Scientist: The target is a bacterial zinc finger DksA/TraR C4-type domain-containing protein: MIDAQKYKGRLEEELSKLEEELKSVGHINPKNPADWEASAPNMNVDKADKNEMADAIEEYETNTAVLKELEIRYNNVKKALKKIEDGTYGVCEISGEEIEEDRLNANPAARTCKNHIEEEVSLSS

The starting binder is a nanobody: EVQLLESGGGEVQPGGSLRLSCAASGFTFSRFYMSWYRQAPGKQREWVSTIGTSGNANYAESVKGRFTISRDNAKNTLYLQMSSLRAEDTAVYYCAKVNGLRDRSGGGRFSWGQGTLVTVKP

A model of the two together, with the target as the first chain:
Amino acid sequence: MIDAQKYKGRLEEELSKLEEELKSVGHINPKNPADWEASAPNMNVDKADKNEMADAIEEYETNTAVLKELEIRYNNVKKALKKIEDGTYGVCEISGEEIEEDRLNANPAARTCKNHIEEEVSLSS
Amino acid sequence: EVQLLESGGGEVQPGGSLRLSCAASGFTFSRFYMSWYRQAPGKQREWVSTIGTSGNANYAESVKGRFTISRDNAKNTLYLQMSSLRAEDTAVYYCAKVNGLRDRSGGGRFSWGQGTLVTVKP
Repeated sequence: MIDAQKYKGRLEEELSKLEEELKSVGHINPKNPADWEASAPNMNVDKADKNEMADAIEEYETNTAVLKELEIRYNNVKKALKKIEDGTYGVCEISGEEIEEDRLNANPAARTCKNHIEEEVSLSS
Repeated sequence: EVQLLESGGGEVQPGGSLRLSCAASGFTFSRFYMSWYRQAPGKQREWVSTIGTSGNANYAESVKGRFTISRDNAKNTLYLQMSSLRAEDTAVYYCAKVNGLRDRSGGGRFSWGQGTLVTVKP
């Protein structure tokens, strides 16, 4: 069995870091705490100035892309911590068998064993 | 077909001991994590303990030091030795196999047994 306590501290530190990063680019959806909404850039833009409008749109698209990646990592870390609480940490969500220790050492929030890495993207959050 | 059959429940005085057993079939028992859960009346089912394929175990804080999970892979049997029992330990105890997505033919995240009742008199 994977020793969940070995990874718990790293997961808690990562969760705190991700919460700080998420707050810099977005906010929690009040209807769904697992969903973060990107903040629109708060810029006073002259709508007749095409360069100001293009810059504002580009910044919002960048924040949205960054938020999406951070949200996925955040949700995976939260799932990993919940798995520690319910005794399922280290179980591959595809096969039900143990995740390799070297995979968990590299990514404590891994949801699958090495053989199913490509299937991890199809897992629901 | 996964089958999990719990036994060993009963009535006991506070401070007493019980040993629960779970006979498993329909899957390669030695390759899977096995768990005990419990459900008190009017409450959600809660995790008690999990044992891995090598015999290492984790416990909920409420049972650490009082309960011991073990497994016998040759007999396909999961055990829970309970000691220093308290009134709050009164519940139906369930044996559980943790499923992967490939194991979820109409099931959920877990395959469950029928449960065995443990009653600790107040």

Where do they meet?

Colleague: Every structure and outcome here is a computed prediction, with no binding measured. Numbering is sequential along each chain, not by an antibody scheme.

The site centres on the target's G87–E98 loop and its N-terminus. From the binder's CDR1, R31 forms a salt bridge with target E97, while F32 and Y33 rest on the loop. CDR2 covers target M1, and framework residues Y37 and W47 meet target D86 at the end of a helix. In CDR3, L101 and R102 make backbone hydrogen bonds to the loop around target I94.

Scientist: What happens with N56→S and D103→E together?

Colleague: That candidate is a better predicted binder and becomes the parent, the design that further edits build on. In CDR2, the smaller S56 keeps asparagine's contact with target M1. In CDR3, the longer E103 brushes target G96 as well as S95. Elsewhere, binder T53 gains a hydrogen bond to target E98 as Y33 loses its own, and binder N58 gains one to the backbone of target I2. This rearrangement may explain the gain, but neither edit can take the credit alone.

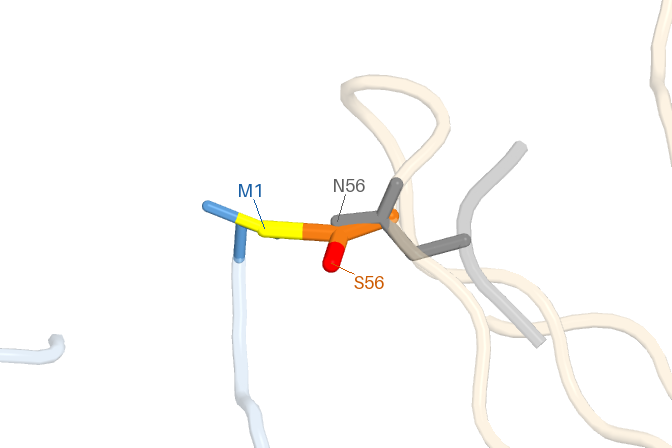
N56→S beside target M1, with the old side chain gray, the new one orange and target residues blue. The close-ups each come from a single predicted structure, whose polar contacts are dashed; the description keeps to bonds found in a majority of the models.

Scientist: And F32→T with V98→L?

Colleague: The pair is predicted to impair binding, so the parent stays. The ring of binder F32 lies against target G96 and E97, which threonine hardly reaches. In CDR3, L98 contacts target T88 and V91 just as valine does. Lost aromatic packing is a plausible cause, though the bulkier leucine could contribute.

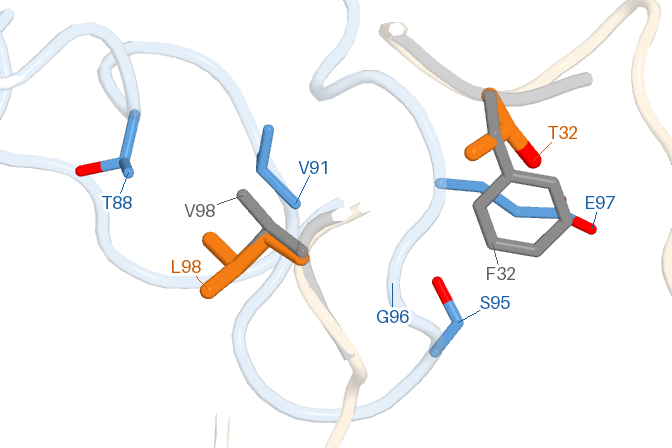
V98→L and F32→T with target T88, V91, S95, G96 and E97.

Scientist: What about G100→N in CDR3?

Colleague: It gives a poorer predicted binder and is set aside. Glycine skims the target loop from C92 to G96. Asparagine adds a hydrogen bond to the backbone of target S95, but binder F32 loses its packing against target G96 and E97. A side chain here may win a local contact at its neighbours' expense.

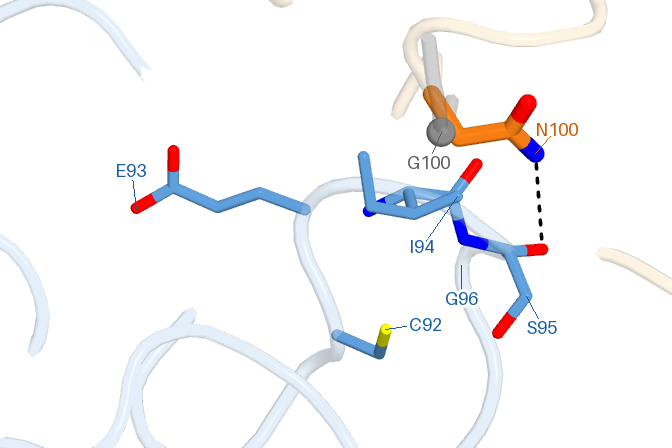
G100→N alongside target C92 through G96.

Scientist: How do S56→Y and R102→G fare?

Colleague: They are predicted to impair binding severely, and neither is kept. In the parent, S56 touches target M1, while R102 engages target I94, H116 and E119. The candidate cannot be placed reliably on the target, so its contacts are unknown. Tyrosine might crowd the target's N-terminus, or glycine might leave CDR3 too flexible.

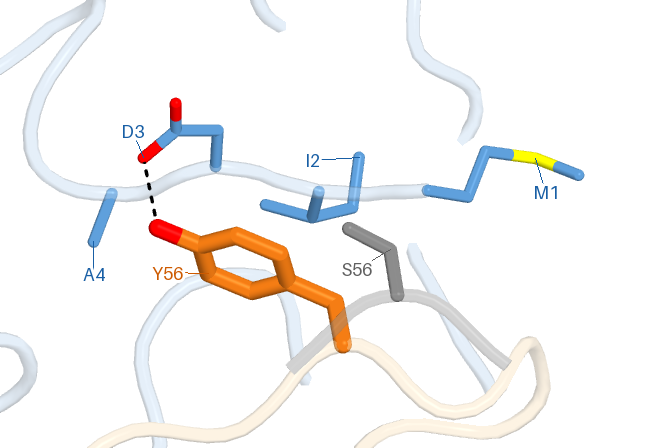
S56→Y with target M1, I2, D3 and A4.

Scientist: Suppose the edit is R102→L.

Colleague: That is predicted to improve binding, and the candidate becomes the parent. Leucine gives up arginine's hydrogen bond to target H116 and salt bridge with target E119, but retains the backbone hydrogen bond and packing with target I94. No new contact explains the gain. Perhaps a compact hydrophobic side chain suits that isoleucine, and arginine's polar contacts do little to repay the cost of ordering it and stripping away its water.

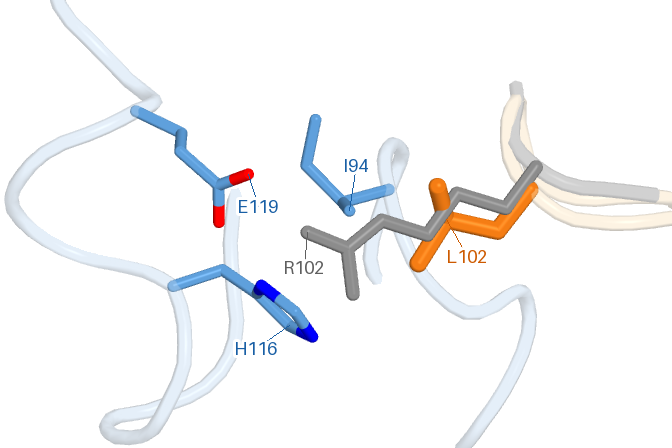
R102→L with target I94, H116 and E119.

Scientist: What does Y33→I do in CDR1?

Colleague: It makes a better predicted binder and is carried forward in the new parent. Isoleucine sits against target G90, V91 and E98, as tyrosine does. The tyrosine already lacks its original hydrogen bond to target E98, so its hydroxyl may be dispensable, and a smaller branched side chain may fit this patch more comfortably.

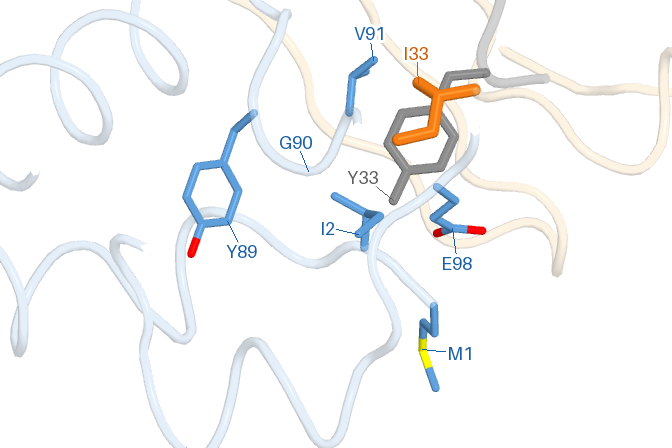
Y33→I among target M1, I2, Y89, G90, V91 and E98.

Scientist: And G100→Y?

Colleague: This is a far poorer predicted binder, so glycine stays. Tyrosine leans on target G96 in place of glycine's light contact along the loop. Binder L101 loses its backbone hydrogen bond to target I94, and binder I33 and V98 lose packing with target G90 and T88, respectively. The ring seems to wedge the surfaces apart.

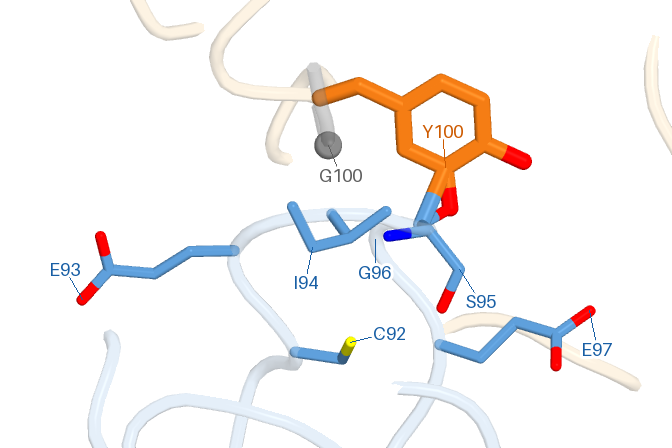
G100→Y alongside target C92 through E97.

Scientist: What comes of T53→I with N58→H in CDR2?

Colleague: Predicted binding is greatly impaired, and the parent stands. Its T53 hydrogen-bonds to target E98, and its N58 to the backbone of target I2 and A4. The candidate docks differently, with I53 against target R73 and H58 by target A65, K68 and E69. Isoleucine has no hydroxyl and histidine presents its polar atoms differently from asparagine, so either edit might undo the original anchoring.

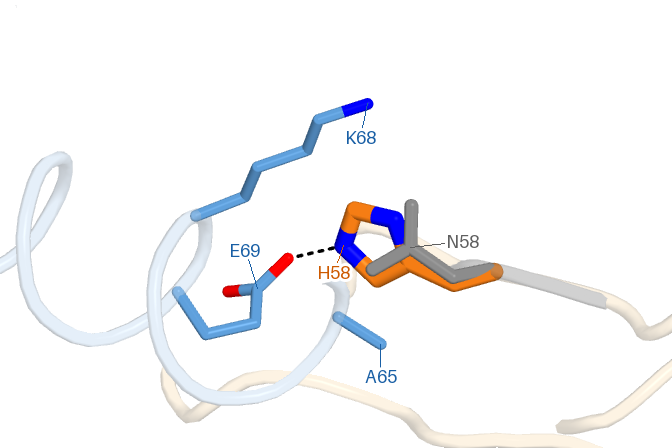
N58→H with target A65, K68 and E69, the old binder overlaid on the new pose.

Scientist: How about L101→V and E103→L?

Colleague: Together they yield a poorer predicted binder and are dropped. V101 preserves leucine's backbone hydrogen bonds to target E93 and I94, and L103 grazes target S95 but no longer G96. Further away, binder R109 loses a salt bridge with target D86. That could reflect a shift in CDR3, though the local contacts explain little.

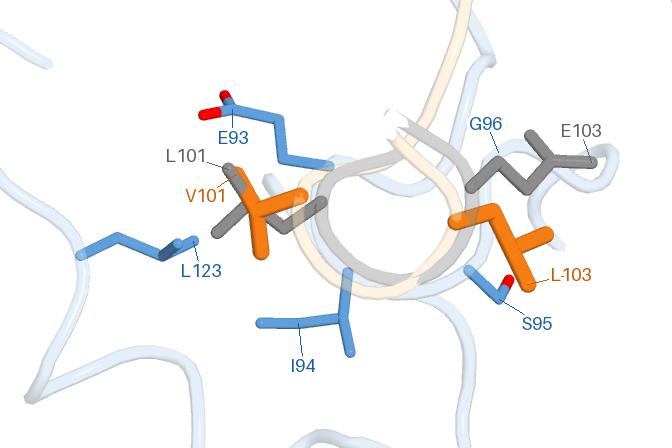
L101→V and E103→L with target E93, I94, S95, G96 and L123.

Scientist: What about F32→N?

Colleague: It is predicted to impair binding sharply, so phenylalanine remains. Asparagine keeps the contact with target E97 but loses the one with G96, and binder R109 lets go of target D86 and T88. A glycine leaves the target's backbone exposed, and a flat ring probably covers it better than a small polar group. That also fits the earlier candidate containing T32.

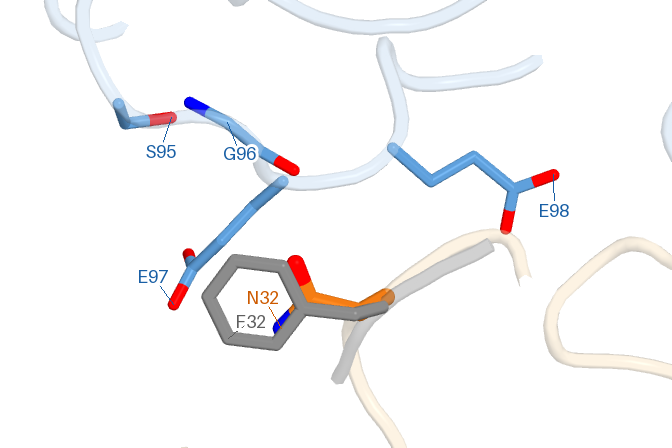
F32→N beside target S95, G96, E97 and E98.

Scientist: How does G100→N behave on the present parent?

Colleague: Here it makes a much poorer predicted binder and is again left out. Asparagine presses against target S95, which glycine only skims. Binder L101 and L102 lose backbone hydrogen bonds to target E93 and I94, respectively. The damage falls in a different place with this parent, but again suggests too little room for a side chain.

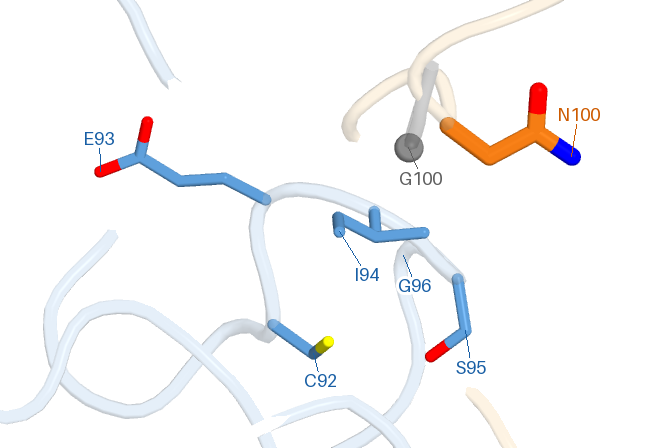
G100→N with target C92, E93, I94, S95 and G96.

Scientist: And R31→K combined with F110→H?

Colleague: The combination is predicted to impair binding heavily and is not adopted. The parent's R31 pairs with target E97, and its F110, in CDR3, rests on target T88. No dependable arrangement emerges for the candidate. Lysine keeps the charge but changes the reach, while histidine is smaller and more polar than phenylalanine. Either could matter.

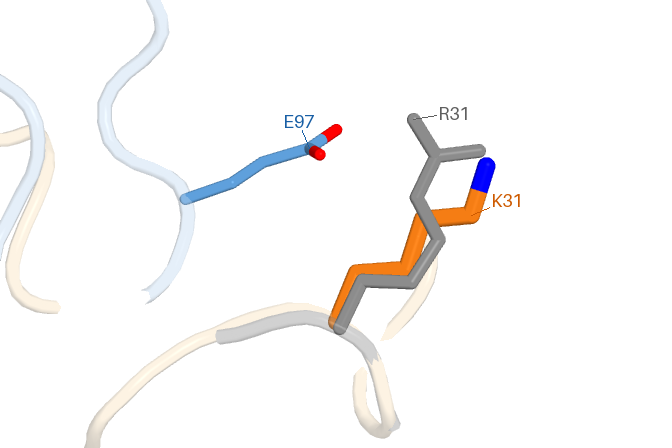
R31→K near target E97, with the candidate overlaid on the parent's pose.

Scientist: What does G100→H give?

Colleague: A far poorer predicted binder, leaving the parent unchanged. Its position on the target is too uncertain to read contacts from. Since glycine lies so close to target C92 through G96, crowding is a reasonable inference, as with asparagine and tyrosine. The binder may also need a backbone shape that glycine adopts most easily.

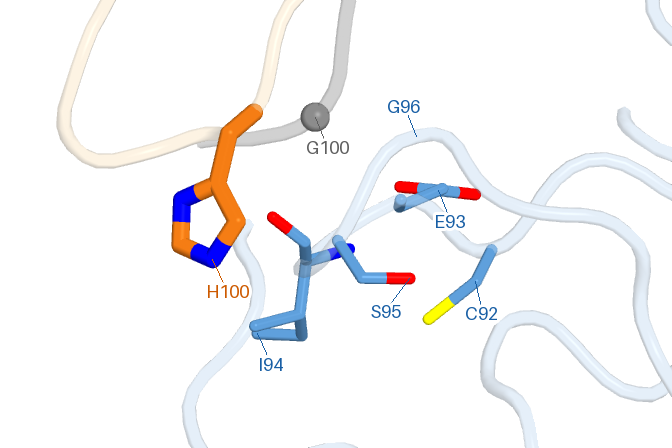
G100→H alongside target C92 through G96.

Scientist: And S54→R in CDR2?

Colleague: Predicted binding is essentially unchanged, and the parent keeps serine. S54 hydrogen-bonds to the backbone of target M1, whereas arginine makes only glancing contact with target E101. That hydrogen bond may be worth little, or attraction to the glutamate may offset its loss.

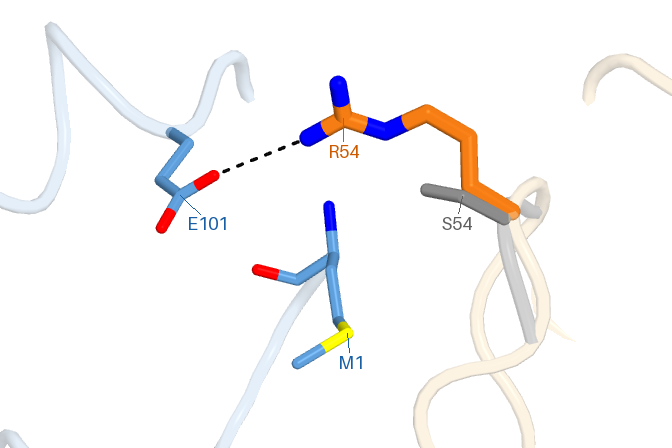
S54→R with target M1 and E101.

Scientist: What happens with I33→A?

Colleague: It is predicted to impair binding greatly, so isoleucine stays. I33 lies against target G90, V91 and E98, while the alanine candidate has no trustworthy placement. Tyrosine and isoleucine both span this patch, and a lone methyl group probably cannot.

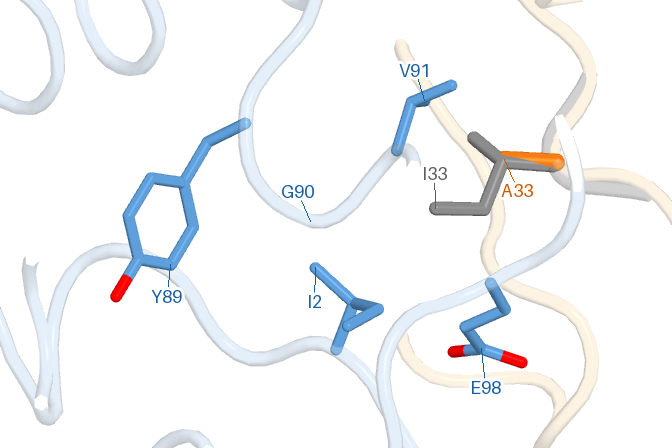
I33→A with target I2, Y89, G90, V91 and E98, the candidate overlaid on the parent's pose.

Scientist: Which design comes out best overall?

Colleague: The one carrying N56→S, D103→E, R102→L and Y33→I. It is a far better predicted binder than the start, with moderate confidence in its modelled interface.

Its sequence is: EVQLLESGGGEVQPGGSLRLSCAASGFTFSRFIMSWYRQAPGKQREWVSTIGTSGSANYAESVKGRFTISRDNAKNTLYLQMSSLRAEDTAVYYCAKVNGLLERSGGGRFSWGQGTLVTVKP

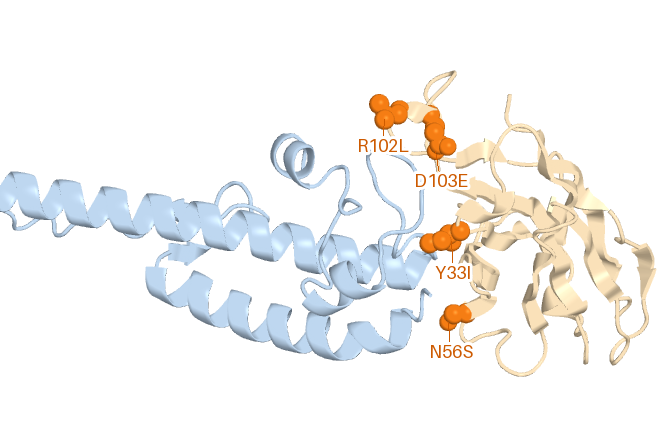
The whole final complex, with the target pale blue, the binder pale orange and side chains that differ from the start as orange spheres.

Scientist: So what does this target want from a binder?

Colleague: The predictions favor a close fit along the target's G87–E98 loop. On the binder, single edits support an aromatic ring at 32, a medium-sized hydrophobic side chain at 33, glycine at 100 and leucine over arginine at 102, with the backbone of 101 and 102 hydrogen-bonded to the loop.

Around that core, they favor keeping binder R31 opposite target E97, polar T53 and N58 facing target E98 and the N-terminus, and hydrophobic V98, L101 and F110 against the loop, though that evidence comes from paired edits. Binder position 54 accepts either serine or arginine.

They disfavor small polar residues at binder position 32, shrinking 33 to alanine, and adding bulk at 100, where a new contact can come at the cost of the surrounding fit.